Mutating a nanobody against a Rieske [2Fe-2S] domain protein from Mobiluncus

The site on this Rieske protein mixes acidic side chains with small hydrophobic ones, spread over loops and short strands. A binder has to cover the nonpolar patches without stripping water from carboxylates that it cannot pair.

Target sequence, possibly one domain of the protein: MSFINVASVDEIEPGTGKEVSVEGTDIVVLRSDEGDFHAMAKECPHAGVSMVDGIIEDGCVECVAHGAQFDLETGQPLSPAYDPLKIYPVQIVDGFIAVDLKA

Starting nanobody (VHH): QVQLQESGGGLVQAGGSLRLSCAASGIIFSGNVIAWYRQTPGKQRERIAIITAVDRIYYVDSVKGRFTISRDDAKNTMYLQMNSLIPEDTAVYYCNLIEIIGSSSETFWGRGTQVTVSS

Folding the sequences together gives this model.
Amino acid sequence: MSFINVASVDEIEPGTGKEVSVEGTDIVVLRSDEGDFHAMAKECPHAGVSMVDGIIEDGCVECVAHGAQFDLETGQPLSPAYDPLKIYPVQIVDGFIAVDLKA
Amino acid sequence: QVQLQESGGGLVQAGGSLRLSCAASGIIFSGNVIAWYRQTPGKQRERIAIITAVDRIYYVDSVKGRFTISRDDAKNTMYLQMNSLIPEDTAVYYCNLIEIIGSSSETFWGRGTQVTVSS
């Protein structure tokens, strides 16, 4: 378990996201309307489009391109035709968002 | 050649309304992802409203109930109706389009239009 600071909480407004490249890995950090943070692989497994504009609702994230939805905890797609989305653990320490890329 | 052109910005008193338009040439809005962003100096652009490629519409909390994104496919024009404006809405507003082509995408931006809300 190795958490790495990727951004401060103030960099991401609720309902928005940020693309981050950390240790050669491209990820997206999304902030829900409720203020929670979620980290995932940048590219949607279905179409390769960035998840930075992904929409969080009901415990899922939706890719904006084709509406593919993935469980925010597991990355499992709601449709069996899609590959899973890699989800990374997140924690907030002293106003910084930290992500565990090794999980 | 793709071009996005915003219009309708300007100075308005708090409590007032503005309607922004974004006209596209060289690309169509229908079937693509379209959004409005805004930016104050020194900060990242923030997405405030979006229509996804499957026609789902989302807003950030700060504008819900006050702003409405819409699209007129016959005119190939996107709109942002902004009501109950407050000084915190002062920003440059950008039209944004993400074209999805198979597994690839390409992002296009307008030049921005200034909205200034006086107290």

Nothing here is measured in a lab: every structure and every effect on binding is a computational prediction. Numbering runs sequentially along each chain and follows no antibody scheme. Mutations are always in the binder, and each variant is compared with the baseline, the best design so far.

Variant 1. The mutations are I50F, I98E and S105M. I50 in CDR2 rests on target I55, while in CDR3, I98 lies against target D53 and S105 grazes target V49. Following these changes, the complex shows impaired predicted binding, and the starting design remains the baseline. No reliable pose emerges. A glutamate facing target D53 could be repelled, but the three effects cannot be separated.

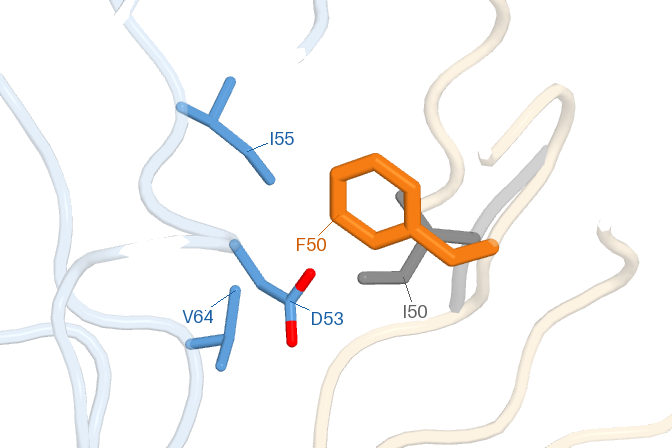
I50F laid onto the earlier pose near target D53, I55 and V64, with the old side chain gray, the new one orange and target residues blue. In every panel, a dashed line is a polar contact in that particular model; a bond that most other predictions lack is treated as absent in the text.

Variant 2. The changes are T52V and Y59S, both in CDR2. T52 lightly touches target I55, E62 and V64, and Y59 has no lasting contact. The modelled hold on the target is neither appreciably tighter nor looser, so neither is kept. V52 settles against target I55 and V64 without evident benefit, and S59 stays out of the interface.

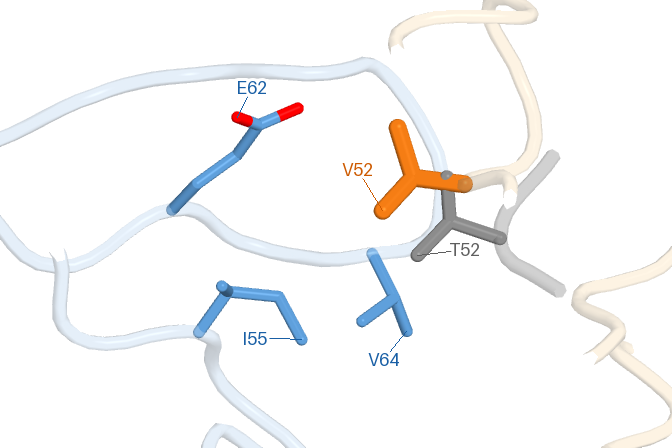
T52V with target I55, E62 and V64.

Variant 3. This one combines A53V, Y58R and S103G. In CDR2, A53 touches target A65 and shares a backbone hydrogen bond with target V64, while Y58 covers target I55 and E57 and hydrogen-bonds to E62. S103 in CDR3 brushes target A47, G48 and V49. It would seem that these mutations leave predicted affinity lower, and they are dropped. The binder finds no dependable placement, so contacts cannot explain the loss.

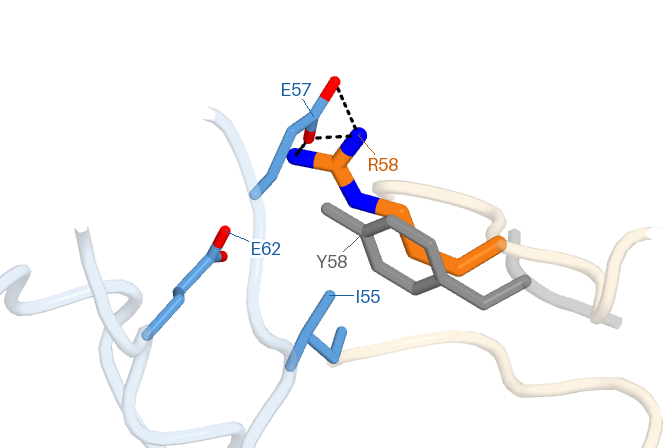
Y58R with target I55, E57 and E62.

Variant 4. The mutations are R56H, I100F and S103A. R56 in CDR2 forms a salt bridge with target E62, I100 in CDR3 touches target A65, and S103 skims the target's A47–V49 loop. The result is a better predicted binder and a new baseline. H56 hydrogen-bonds to target E62, F100 spans target V49, V64 and A65, and A103 sits against target G48. Wider nonpolar coverage plausibly helps, though the credit belongs to the set.

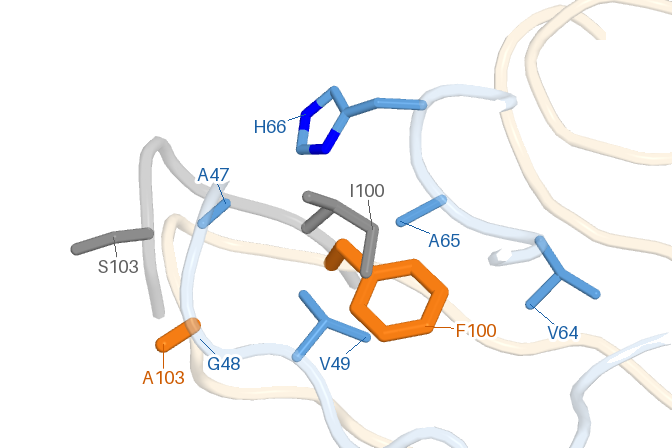
I100F and S103A with target A47, G48, V49, V64, A65 and H66.

Variant 5. Next come Y58W and I98R. Y58 lies across target I55, E57 and E62, hydrogen-bonding to the last, and I98 only just reaches target D53. With both mutations, the complex shows greatly improved predicted binding, and both carry forward. W58 rests on target G15 and I55, and R98 makes a salt bridge with target D53. The binder's framework also engages, with Q44 meeting target E11 and E13, and E46 meeting target E13. The larger ring and the complementary charge may both contribute.

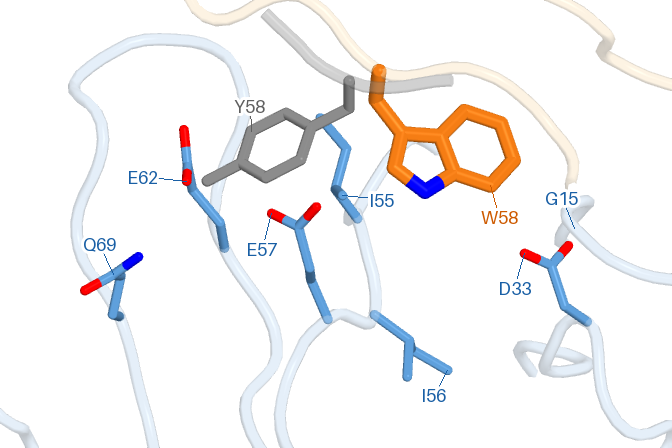
Y58W with nearby target residues including G15, I55, E57 and E62.

Variant 6. The changes are I50N and T52I, at residues that lean on target I55 and V64 respectively. The computed hold is much looser, and the baseline stands. No trustworthy pose is found. Asparagine would put a polar amide against a hydrocarbon side chain and isoleucine adds bulk, so either could be responsible.

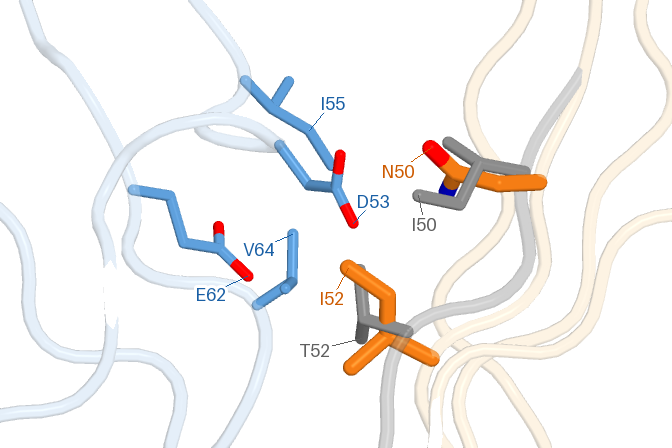
T52I and I50N laid onto the earlier pose, with target D53, I55, E62 and V64.

Variant 7. T52V is made alone, with T52 now resting on target V64. It appears to leave predicted affinity far lower, and T52 stays. V52 still touches target V64, as I50 now does, but framework residues Q44, E46 and R47 lose contacts with target E11, E13 and G15. Valine closely matches threonine in shape, so the hydroxyl may matter in this pose, although the local contacts do not show how. The same mutation is tolerated in variant 2, which suggests that context matters.

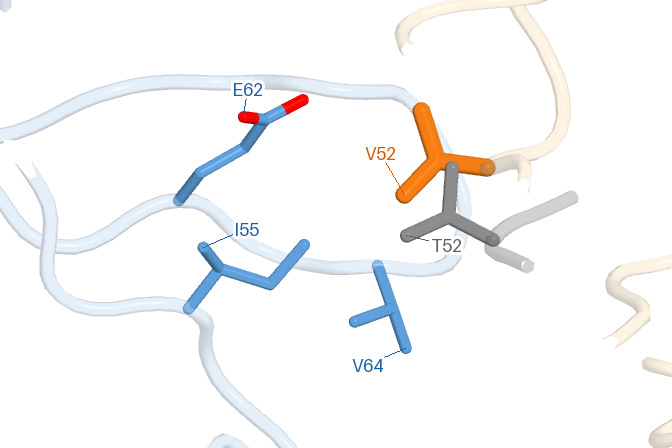
T52V with target I55, E62 and V64.

Variant 8. V33L in CDR1 is paired with T52L, and both original residues touch target V64. The outcome is a much worse predicted binder, which is set aside. It has no reliable pose. Two longer side chains converging on one valine may crowd it.

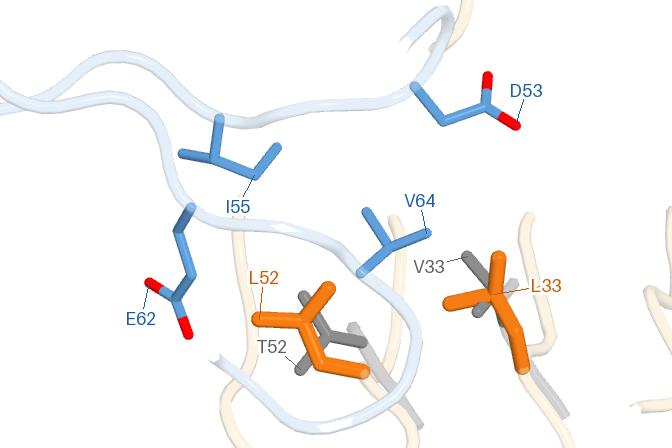
T52L and V33L with target D53, I55, E62 and V64.

Variant 9. The mutations are W58Y, R98L and F100I. W58 covers target G15 and I55, R98 pairs with target D53, and F100 covers target V49, V64 and A65. Following these changes, modelled binding is severely impaired, and none is kept. Y58 regains its hydrogen bond to target E62, but L98 only grazes the target and I100 misses target V64. Binder K43 and Q44 let go of the target's E11–E13 stretch. A new salt bridge from binder K64 to target E57 apparently cannot offset the combined losses.

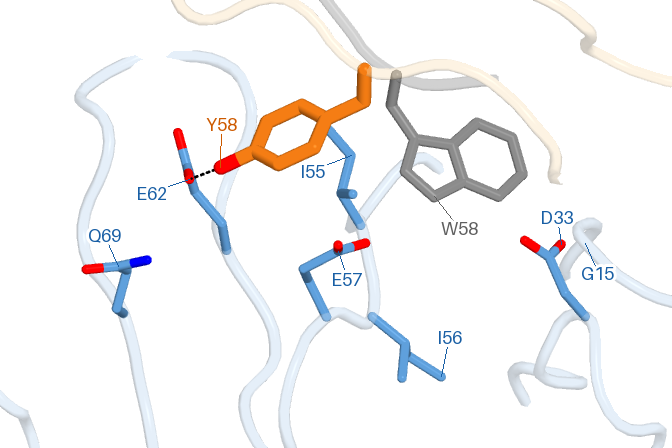
W58Y with nearby target residues including G15, I55, E57 and E62.

Variant 10. The changes are T52S, A53G and F100Q. T52 touches target V64, A53 bonds to that residue's backbone and touches target A65, and F100 covers target V49, V64 and A65. The predicted hold is far looser, so the baseline is unchanged. The pose shifts: S52 hydrogen-bonds to the backbone of target A65, G53 disengages, and Q100 barely reaches target K42 and S50. Framework contacts with target E11 and E13 are also lost. Removing so much nonpolar surface probably lets the binder slide.

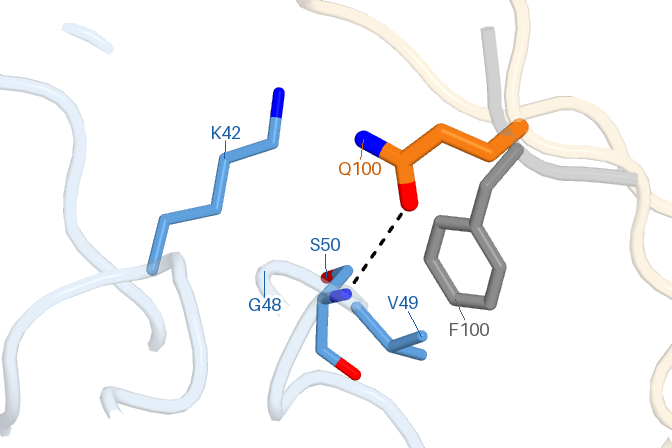
F100Q, with the old binder laid onto the new pose, near target K42, G48, V49 and S50.

Variant 11. This one combines V33T, H56P and F100W. V33 touches target V64, H56 lies on target I55 and hydrogen-bonds to E57 and E62, and F100 sits on the target's V49, V64 and A65 patch. It would seem that computed affinity ends up far lower, and the set is discarded. No credible pose remains. Proline cannot supply histidine's hydrogen bonds, but this variant cannot single it out or rule out tryptophan at 100.

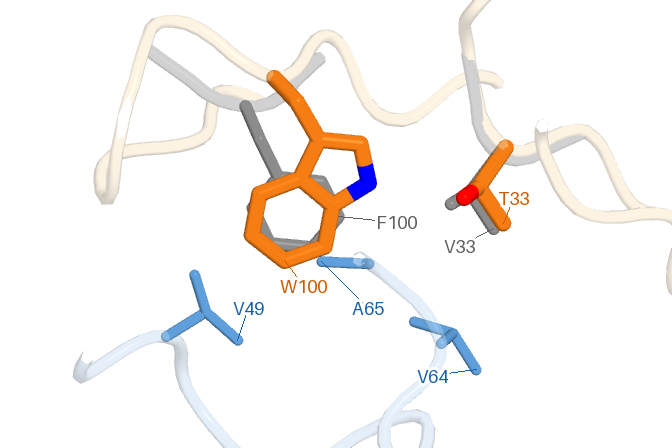
F100W and V33T laid onto the earlier pose, with target V49, V64 and A65.

Variant 12. H56R and W58Y restore two starting residues. H56 bonds to target E57 and E62, and W58 covers target G15 and I55. The prediction is a much worse binder, so H56 and W58 remain. R56 forms a salt bridge with target E62, and Y58 hydrogen-bonds to the same glutamate. Binder R47 gains a salt bridge with target D53 but loses hydrogen bonds to target T16 and G54, and Q44 loses its bond to target E13. Extra charge pairs seem a poor trade for those backbone interactions.

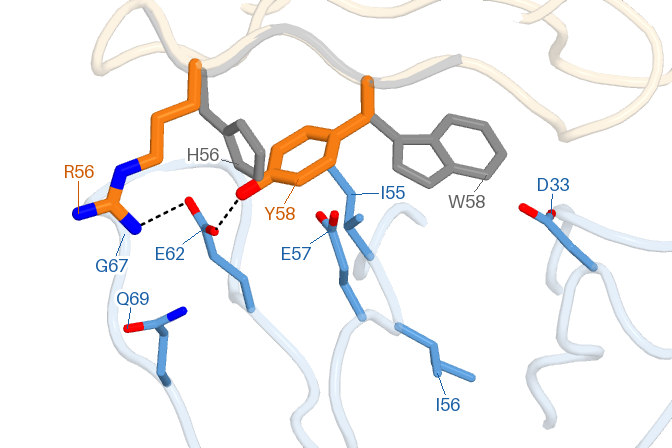
W58Y and H56R with nearby target residues including I55, E57 and E62.

Variant 13. The mutations are V54T, W58Y and R98I. V54 in CDR2 touches target H66, W58 rests on target G15 and I55, and R98 pairs with target D53. With these changes, the complex shows heavily impaired predicted binding, and the baseline holds. T54 keeps its contact, Y58 returns to target E62, and I98 touches target D53 while R47 takes over the salt bridge. Binder K43, Q44 and E46 lose contacts with target E13. All three returns to tyrosine weaken the framework's grip there, hinting that W58 supports it, though the mutation is never tested alone.

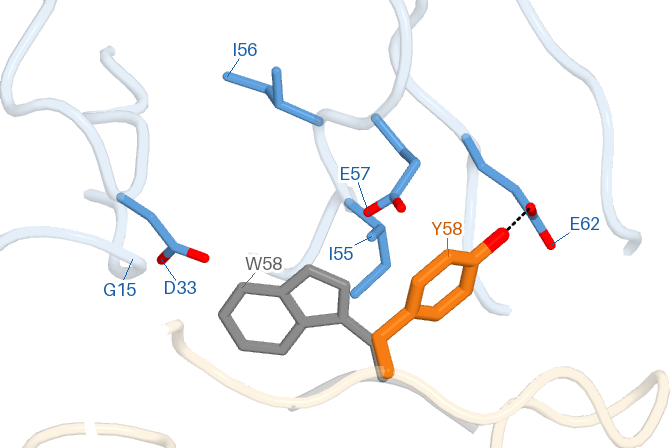
W58Y with nearby target residues including G15, I55, E57 and E62.

Variant 14. The single change is H56N. H56 lies against target I55 and E62 and hydrogen-bonds to both E57 and E62. The modelled hold is much looser, and histidine is retained. N56 keeps only a hydrogen bond to target E62. The imidazole ring probably suits this spot because it reaches two carboxylates while covering target I55, which neither asparagine nor arginine does.

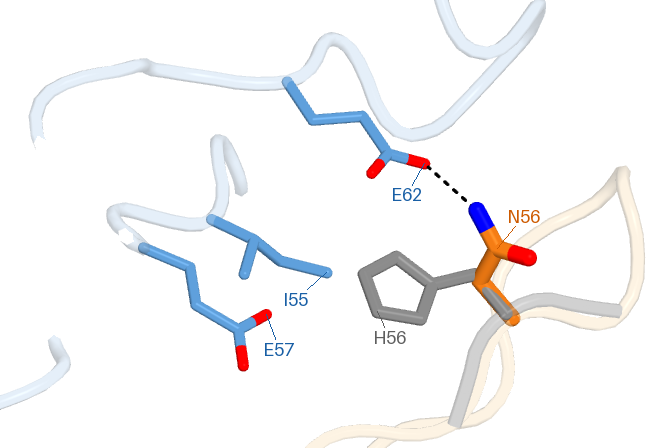
H56N with target I55, E57 and E62.

Variant 15. F100K replaces the ring that spans target V49, V64 and A65. It appears to leave predicted affinity far lower and is not kept. K100 touches only target A65, and binder K43, R47 and I50 each lose a contact elsewhere. Although the target is acidic, this patch is nonpolar, and a flexible, charged chain likely covers it poorly.

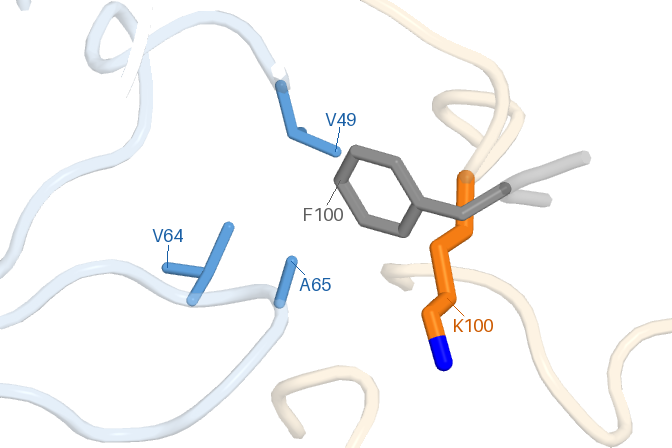
F100K with target V49, V64 and A65.

Variant 16. The mutation is A53P, where A53 touches target A65 and shares a backbone hydrogen bond with target V64. The result is a better predicted binder, which becomes the baseline. P53 only brushes those two residues and the hydrogen bond is gone, so contacts do not explain the gain. Proline may stiffen CDR2 in a useful shape.

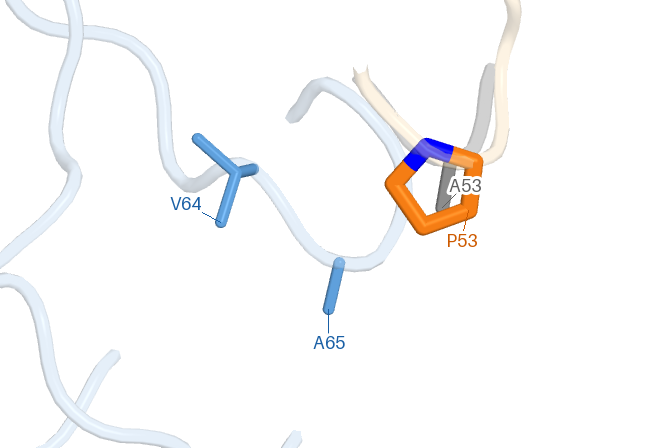
A53P with target V64 and A65.

The best design overall carries A53P, R56H, Y58W, I98R, I100F and S103A. It has a confidently modelled interface and is predicted to bind far better than the start.

Final sequence: QVQLQESGGGLVQAGGSLRLSCAASGIIFSGNVIAWYRQTPGKQRERIAIITPVDHIWYVDSVKGRFTISRDDAKNTMYLQMNSLIPEDTAVYYCNLREFIGASSETFWGRGTQVTVSS

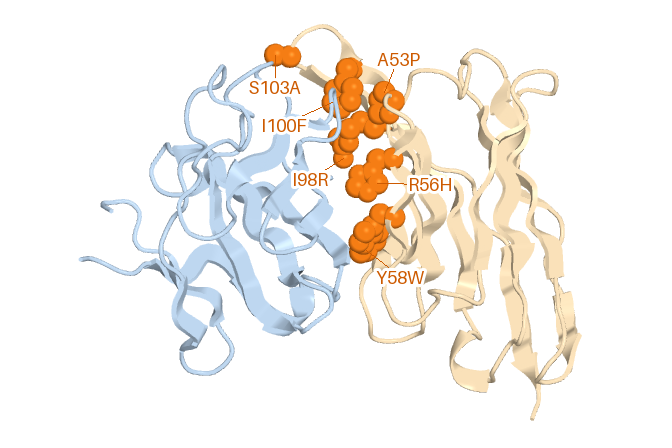
The final complex, with the target pale blue, the binder pale orange and side chains that differ from the start as orange spheres.

Against this target, the predictions favor phenylalanine at binder position 100, over target V49, V64 and A65, and histidine at 56, bridging target E57 and E62. These two have direct support from single mutations, as do threonine at 52 and proline at 53. Tryptophan at 58, over target G15 and I55, and arginine at 98, paired with target D53, are favored together. Modest nonpolar side chains at 33, 50, 54 and 103 complete the contact with target V64, I55, H66 and G48.

The predictions also favor preserving the framework contacts from binder K43, Q44, E46 and R47, mainly with the target's E11–T16 stretch, since several of the large losses disturb them. They argue against charged or polar side chains at 100, against swapping the hydroxyl at 52 for hydrocarbon in this pose, and, less certainly, against crowding target V64 or placing an acid opposite target D53. An added salt bridge is not enough on its own when nonpolar coverage or backbone hydrogen bonds are given up.